Engineer: The target is a bacterial CoA-binding protein: MSHPLEDVINGADGFLLIGESGADRFPAYSFYAYTRAGKRFYCLDLDGLRESRGGAPGHRIYTSVDELPADRGSLAIVWVHPGTAVRAVELAHEAGCTQVWFSFKSGHRDGVARARELGLEVVEIGRCPVYYLDDKPAGCRMHAAVTRISGSWGRPPQTDPDADRRELW

The starting minibinder is: DLKNMFKEMGPPDKEDMKKVFKDNGELKDEAKEQLAEELDFEDPEEVAALFYEAVKTGNPDPVRKYFQ

Predicted structure:
Amino acid sequence: MSHPLEDVINGADGFLLIGESGADRFPAYSFYAYTRAGKRFYCLDLDGLRESRGGAPGHRIYTSVDELPADRGSLAIVWVHPGTAVRAVELAHEAGCTQVWFSFKSGHRDGVARARELGLEVVEIGRCPVYYLDDKPAGCRMHAAVTRISGSWGRPPQTDPDADRRELW
Amino acid sequence: DLKNMFKEMGPPDKEDMKKVFKDNGELKDEAKEQLAEELDFEDPEEVAALFYEAVKTGNPDPVRKYFQ
């Protein structure tokens, strides 16, 4: 039986990444994982980064919703500073997304409230989508294995922004 | 160090790390067996060696061939 978050990320027919590179909240290493898994994705960066840095150099990054390809999908994965969560949610809605997944340390009560106000489903707060990807690079498999034996991988999806206050290592 | 190894994928929480690693950064003995089973390795010490290389270098590339 698959985990609900596996169903979300592996079943998505394209998705939008929203990052904030000036706040060290840019999913650079996720690009390699998603590319290797054959996923269609686009990235919007709030701080104007226009090209991937890390595992998939040269991958285009967009700076506005108007530039995004039409086949961008309905799932938004947000990795921004919590104080920017509302803005990220509004951009996801403007792009036509219907689901929002807040990656680690990106959730905020105001961002969650805004997503619900706009009719977006909040899928998860606090866990990296790559941990649930079917086909992972070796380093990602090692990281996911740690979360599986520690028990955090198996927890049900979490949509309470206050639950994402765990002290990070 | 361990923070570098997890930085690429997002850091696990402190309680999760305490379940898997000793204070010195080495895997707990029971974690070696659990990870060997999870990653489909026959020898827990082989898993420990892979994690040690990843932690020491901050780079998982030396272990890529075992998961391809």
């Amino acid at each position: 039986m698959s985990h609900p978050l596996e169903d979300v990320i592996n079943g998505a027919d394209g998705f939008l990444l929203i990052g904030e590179s000036g706040a060290d909240r840019f999913p650079a290493y996720s690009f390699y994982a998603y590319t290797r898994a054959g996923k269609r994705f686009y990235c919007l960066d709030l701080d104007g980064l226009r090209e991937s840095r890390g595992g998939a150099p040269g991958h285009r990054i967009y700076t506005s919703v108007d530039e995004l390809p039409a086949d961008r999908g309905s799932l938004a994965i947000v990795w921004v500073h919590p104080g920017t969560a509302v803005r990220a949610v509004e951009l996801a809605h403007e792009a036509g997304c219907t689901q929002v997944w807040f990656s680690f340390k990106s959730g905020h009560r105001d961002g969650v409230a805004r997503a619900r106000e706009l009719g977006l489903e909040v899928v998860e707060i606090g866990r990296c989508p790559v941990y649930y990807l079917d086909d992972k690079p070796a380093g990602c498999r090692m990281h996911a294995a740690v979360t599986r034996i520690s028990g955090s991988w198996g927890r049900p999806p979490q949509t309470d922004p206050d639950a994402d206050r765990r002290e990070l290592w | 160090d361990l923070k570098n190894m997890f930085k690429e994928m997002g850091p696990p929480d402190k309680e999760d790390m305490k379940k898997v690693f000793k204070d010195n950064g080495e895997l707990k003995d029971e974690a070696k067996e659990q990870l060997a089973e999870e990653l489909d390795f026959e020898d827990p010490e082989e898993v420990a060696a892979l994690f040690y290389e990843a932690v020491k270098t901050g780079n998982p590339d030396p272990v890529r061939k075992y998961f391809q």

Analyst: All structures and binding outcomes here are computed predictions, with no measurements behind them.

Engineer: What does Asn4Gln do in the binder's first helix?

Analyst: It is predicted to strengthen binding and becomes the current lead. Asn4 has no lasting contact, whereas Gln4 hydrogen-bonds to the target's Phe26 backbone and rests against its Ala28 and Tyr29. The extra methylene probably supplies the reach. The binder also shifts, bringing its Met5 against target Tyr29, Cys140 and His143.

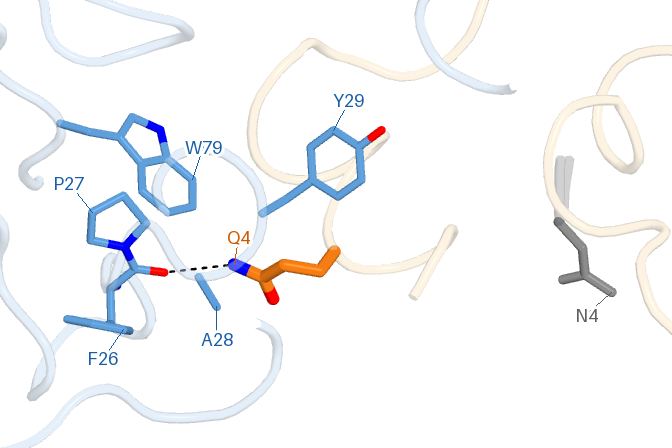
Asn4Gln near target Phe26, Ala28 and Tyr29, with the old side chain gray, the new one orange and target residues blue. Each close-up shows one of several predicted models, with close polar atoms joined by dashes; only those that persist from model to model count as bonds in the text.

Engineer: How about Met5Ile+Met9Ala, in that helix and the following loop?

Analyst: The modelled interaction gets weaker. Ile5 keeps target Tyr29 but loses Gly139, Cys140 and His143. Met9 lies against target Cys128, Val130, Tyr131, Cys140 and His143, while Ala9 only grazes the surface. Long, flexible side chains seem to suit this patch, though neither mutation can be blamed alone.

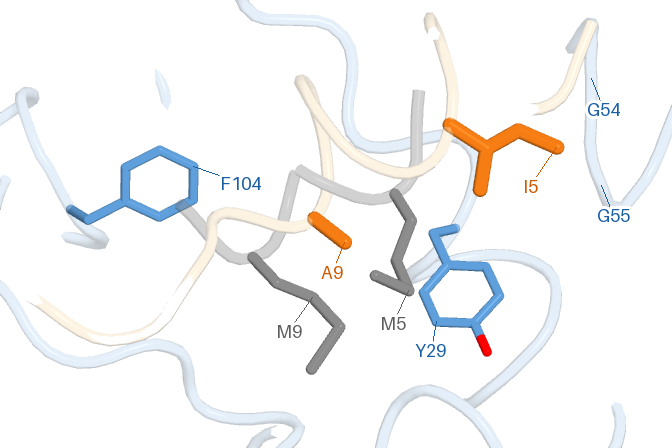
Met5Ile+Met9Ala with target Tyr29, Gly54, Gly55 and Phe104.

Engineer: And Pro11Ala, in the same loop?

Analyst: It is expected to reduce affinity. Pro11 sits against target Phe104, which alanine hardly reaches, and binder Met5 loses target Cys140 and His143. The proline ring may both provide packing and hold the loop in shape.

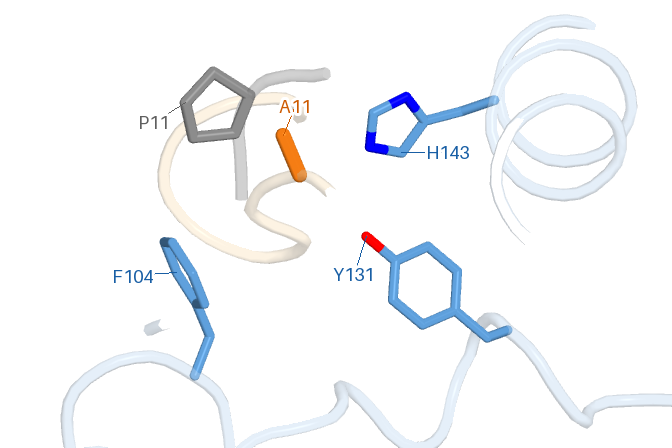
Pro11Ala with target Phe104, Tyr131 and His143.

Engineer: What happens with Met9Asn?

Analyst: This design is predicted to destabilize the complex severely. Asn9 still touches target Cys128 and Tyr131, but loses Val130, Cys140, His143 and the hydrogen bond from its own backbone to Tyr131. A short polar amide is probably a poor match for this largely nonpolar surface.

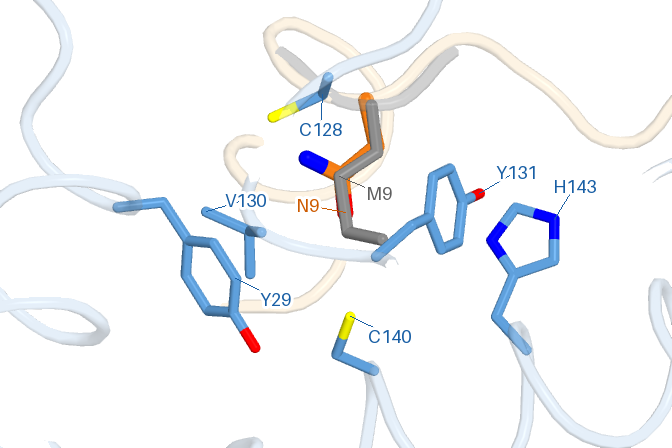
Met9Asn among target Cys128, Val130, Tyr131, Cys140 and His143.

Engineer: What about Gln34Lys in the third helix?

Analyst: The modelled interaction gets much weaker. Both side chains touch target Ile149, so the local contact doesn't explain it. Farther away, binder Met5, Lys7 and Glu8 lose contacts with target Cys140, Trp79 and Ala28, respectively.

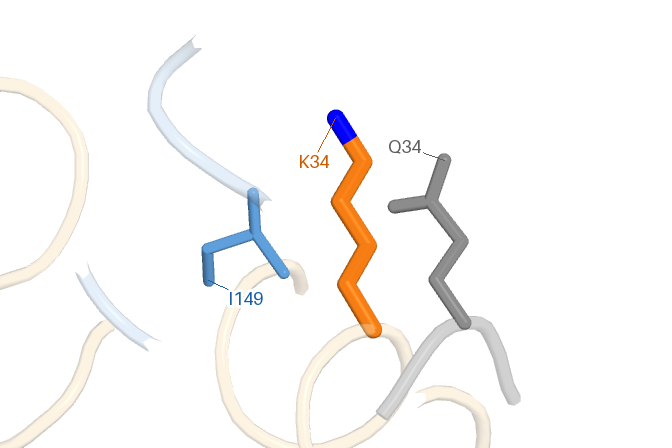
Gln34Lys beside target Ile149.

Engineer: How does Phe6Asp+Lys7Ser fare, where the first helix ends?

Analyst: The pair is predicted to weaken binding. Phe6 leans on target His143, while Lys7 lies against target Trp79 and forms a salt bridge with Asp24. Their replacements merely brush those residues. Losing the ring, the positive charge or both could be responsible.

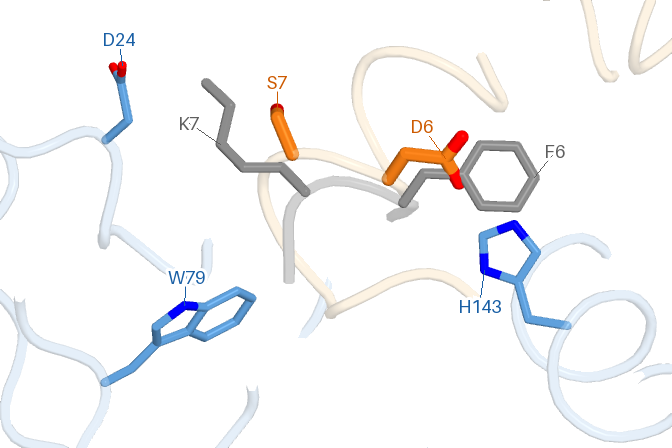
Phe6Asp+Lys7Ser with target Asp24, Trp79 and His143.

Engineer: And Asp16Glu in the second helix?

Analyst: It is expected to reduce affinity. Asp16 hydrogen-bonds to target Ser150 and Ser152, while Glu16 touches both but bonds only to Ser152. The shorter side chain apparently places its carboxylate better between the serines.

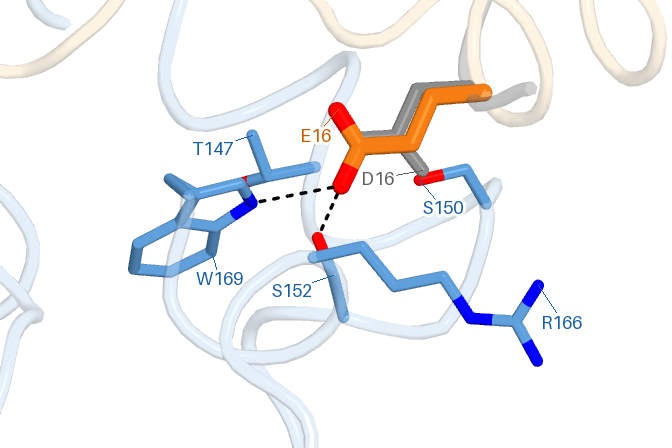
Asp16Glu with target Thr147, Ser150 and Ser152.

Engineer: What does Val20Leu do, a turn farther along?

Analyst: It is predicted to destabilize the complex greatly. Val20 nestles against target Val146 and Ile149. With leucine, the binder cannot be placed reliably, so crowding at this hydrophobic contact is only a guess.

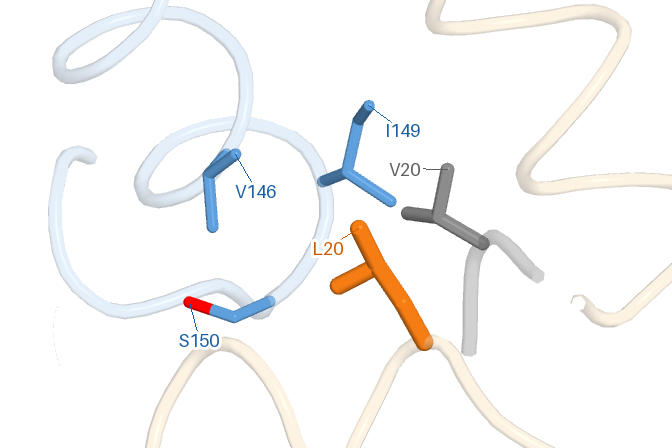
Val20Leu with target Val146, Ile149 and Ser150.

Engineer: How about Lys7Glu, just after the first helix?

Analyst: The modelled interaction gets weaker. The salt bridge to target Asp24 disappears, and Glu7 only skims target Trp79 and Phe104. As with the design containing Ser7, this suggests that a positive charge near that aspartate helps in this pose.

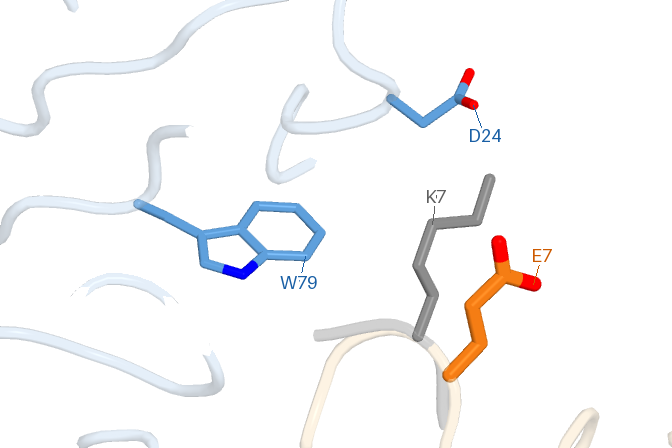
Lys7Glu with target Asp24 and Trp79.

Engineer: What about Glu8Met+Leu39Tyr, in two separate loops?

Analyst: Together they are predicted to weaken binding. Met8 touches target Ser30, Trp79 and Val130, but lacks glutamate's hydrogen bonds to target Ala28, Tyr29 and Ser30. Tyr39 keeps target Ala145, loses Arg141 and hydrogen-bonds to Arg148. The binder also moves, and the two effects can't be separated.

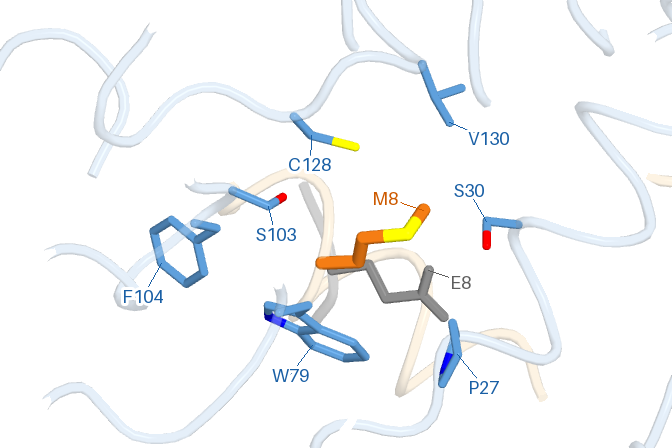
Glu8Met with target Ser30, Trp79 and Val130.

Engineer: And Lys19His+Pro62Tyr, in the second and fifth helices?

Analyst: This design is expected to reduce affinity sharply. Lys19 touches target Ser150 and hydrogen-bonds to its backbone, while Pro62 has no consistent target contact. No trustworthy arrangement emerges for the new complex, leaving the cause open.

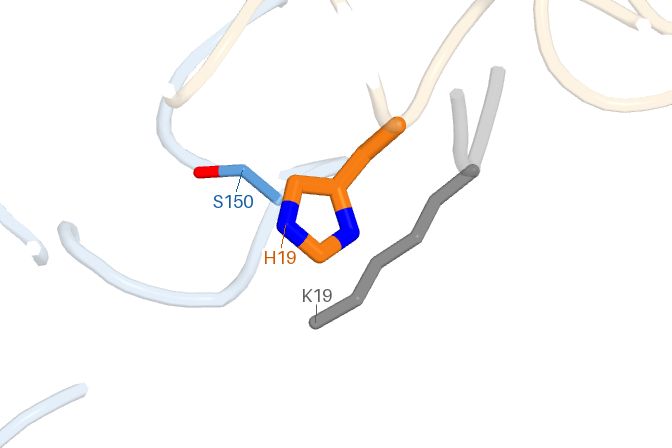
Lys19His beside target Ser150.

Engineer: What comes of the loop mutations Glu8Arg+Leu39Phe?

Analyst: The modelled interaction gets far weaker. Arg8 trades glutamate's hydrogen bonds for a salt bridge with target Asp24, and Phe39 adds target Met142 to leucine's contacts. The binder repositions, with its Lys7 losing packing against target Asp24 and its Met5 leaving target Cys140 and His143. Those losses may outweigh the gains.

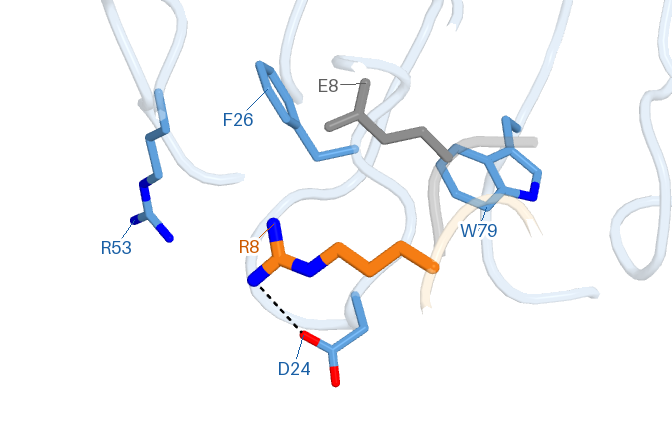
Glu8Arg with target Asp24, Phe26, Arg53 and Trp79.

Engineer: What about Glu8Gly?

Analyst: It is predicted to stabilize the complex, and joins Gln4 in the current lead. Gly8 gives up glutamate's hydrogen bonds and scarcely meets target Trp79, so its own contacts don't explain the gain. Its flexibility may let the binder settle differently. In the shifted pose, binder Lys3 reaches target Trp169 and binder Phe6 reaches target Val146. Binder Met5 loses packing, but its backbone hydrogen-bonds to target His143.

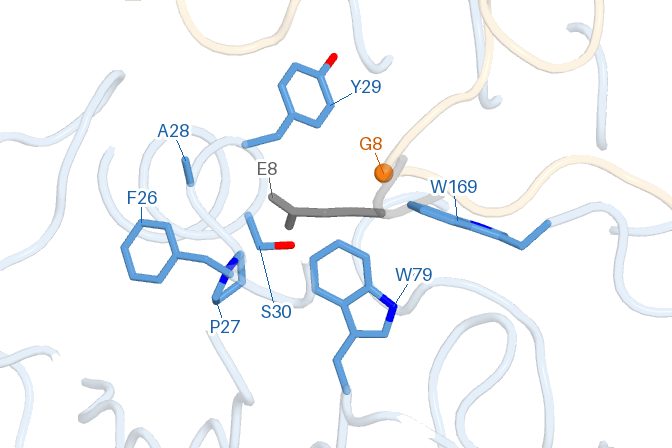
Glu8Gly with target Ala28, Tyr29, Ser30 and Trp79.

Engineer: How does Met9Asn behave on this background?

Analyst: It is predicted to weaken binding here too. Asn9 touches target Tyr131 and His143 and hydrogen-bonds to the latter, but loses Tyr29, Val130 and its backbone's bond to Tyr131. The new polar contact seems not to replace methionine's nonpolar coverage.

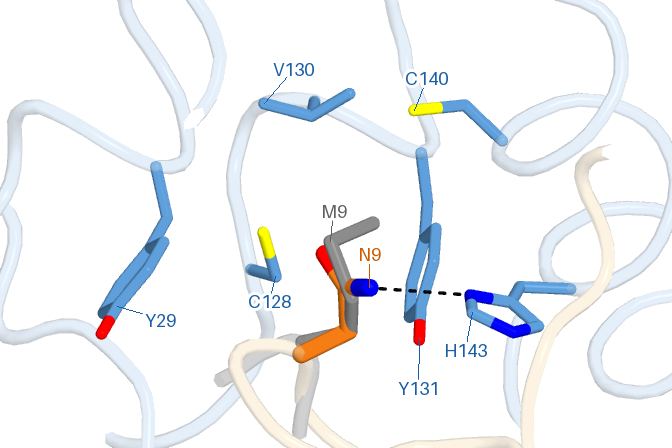
Met9Asn with target Tyr29, Val130, Tyr131 and His143.

Engineer: And Leu39Val+Phe51Tyr, in the loop after the third helix and in the fourth helix?

Analyst: The pair is expected to enhance affinity, and both enter the current lead. Val39 touches target Met142 instead of Arg141 and Ala145. Tyr51 retains phenylalanine's contacts with target Met142 and Val146, adding packing and a hydrogen bond to His143. The hydroxyl plausibly helps, but neither mutation is tested alone, and the pose changes too, bringing binder Leu2 and Met5 onto target Tyr29.

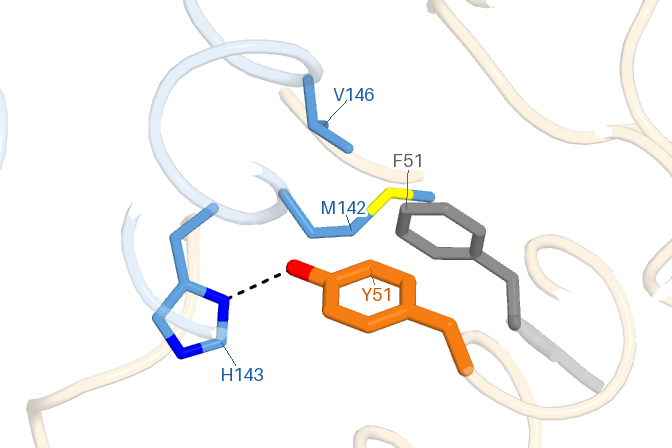
Phe51Tyr with target Met142, His143 and Val146.

Engineer: What does Pro12Ile do, in the loop before the second helix?

Analyst: Predicted binding is essentially unchanged, so the current lead keeps proline. Both residues contact target His143, Val146 and Thr147. Ile12 has the amide hydrogen that proline lacks, and gains a backbone-to-backbone hydrogen bond with target Trp169. However, binder Leu2 and Met5 leave target Tyr29, perhaps cancelling the benefit.

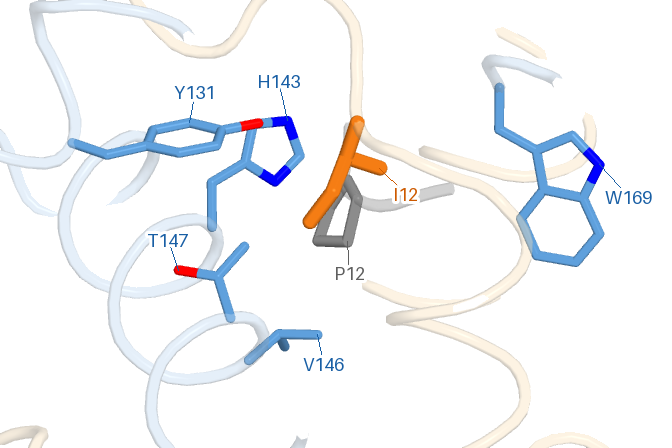
Pro12Ile with target His143, Val146, Thr147 and Trp169.

Engineer: Which design comes out best overall?

Analyst: The one carrying Asn4Gln+Glu8Gly+Leu39Val+Phe51Tyr. Its modelled interaction is far stronger than the starting design's, and its interface is predicted with confidence.

Its sequence is: DLKQMFKGMGPPDKEDMKKVFKDNGELKDEAKEQLAEEVDFEDPEEVAALYYEAVKTGNPDPVRKYFQ

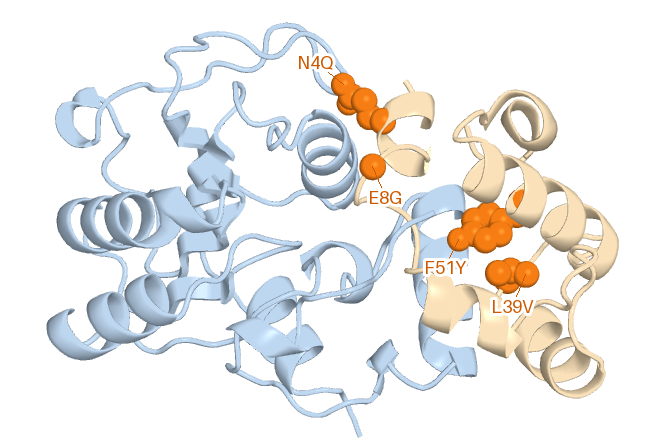
The whole final complex, with the target pale blue, the binder pale orange and side chains that differ from the start as orange spheres.

Engineer: So what does this target want from a binder?

Analyst: The predictions favor closely fitted nonpolar contacts along the target helix bearing Met142, His143, Val146 and Ile149. The binder supplies them through Phe6, Pro12, Val20, Leu35, Val39 and Tyr51, whose hydroxyl offers a hydrogen bond as well. Isoleucine serves about equally at position 12.

They also favor long, flexible nonpolar side chains at binder position 9 and probably 5, with glutamine at 4, glycine at 8 and proline at 11. Partners vary with the pose: binder Met9 ends up against target Trp79, Phe104 and Leu168, among others, while binder Gln4 and Lys7 no longer make steady contact. Among polar contacts, the short binder Asp16 suits target Ser150 and Ser152. Binder Asp13, Lys14 and Glu38 form salt bridges with target Arg166, Glu167 and Arg148, though no mutation tests them.

In the binder, the predictions argue against a short polar residue at 9, leucine at 20, glutamate at 7 or 16, and lysine at 34. Methionine or arginine at 8, aromatics at 39, aspartate at 6 and histidine at 19 also look unfavorable, but that evidence comes only from paired mutations.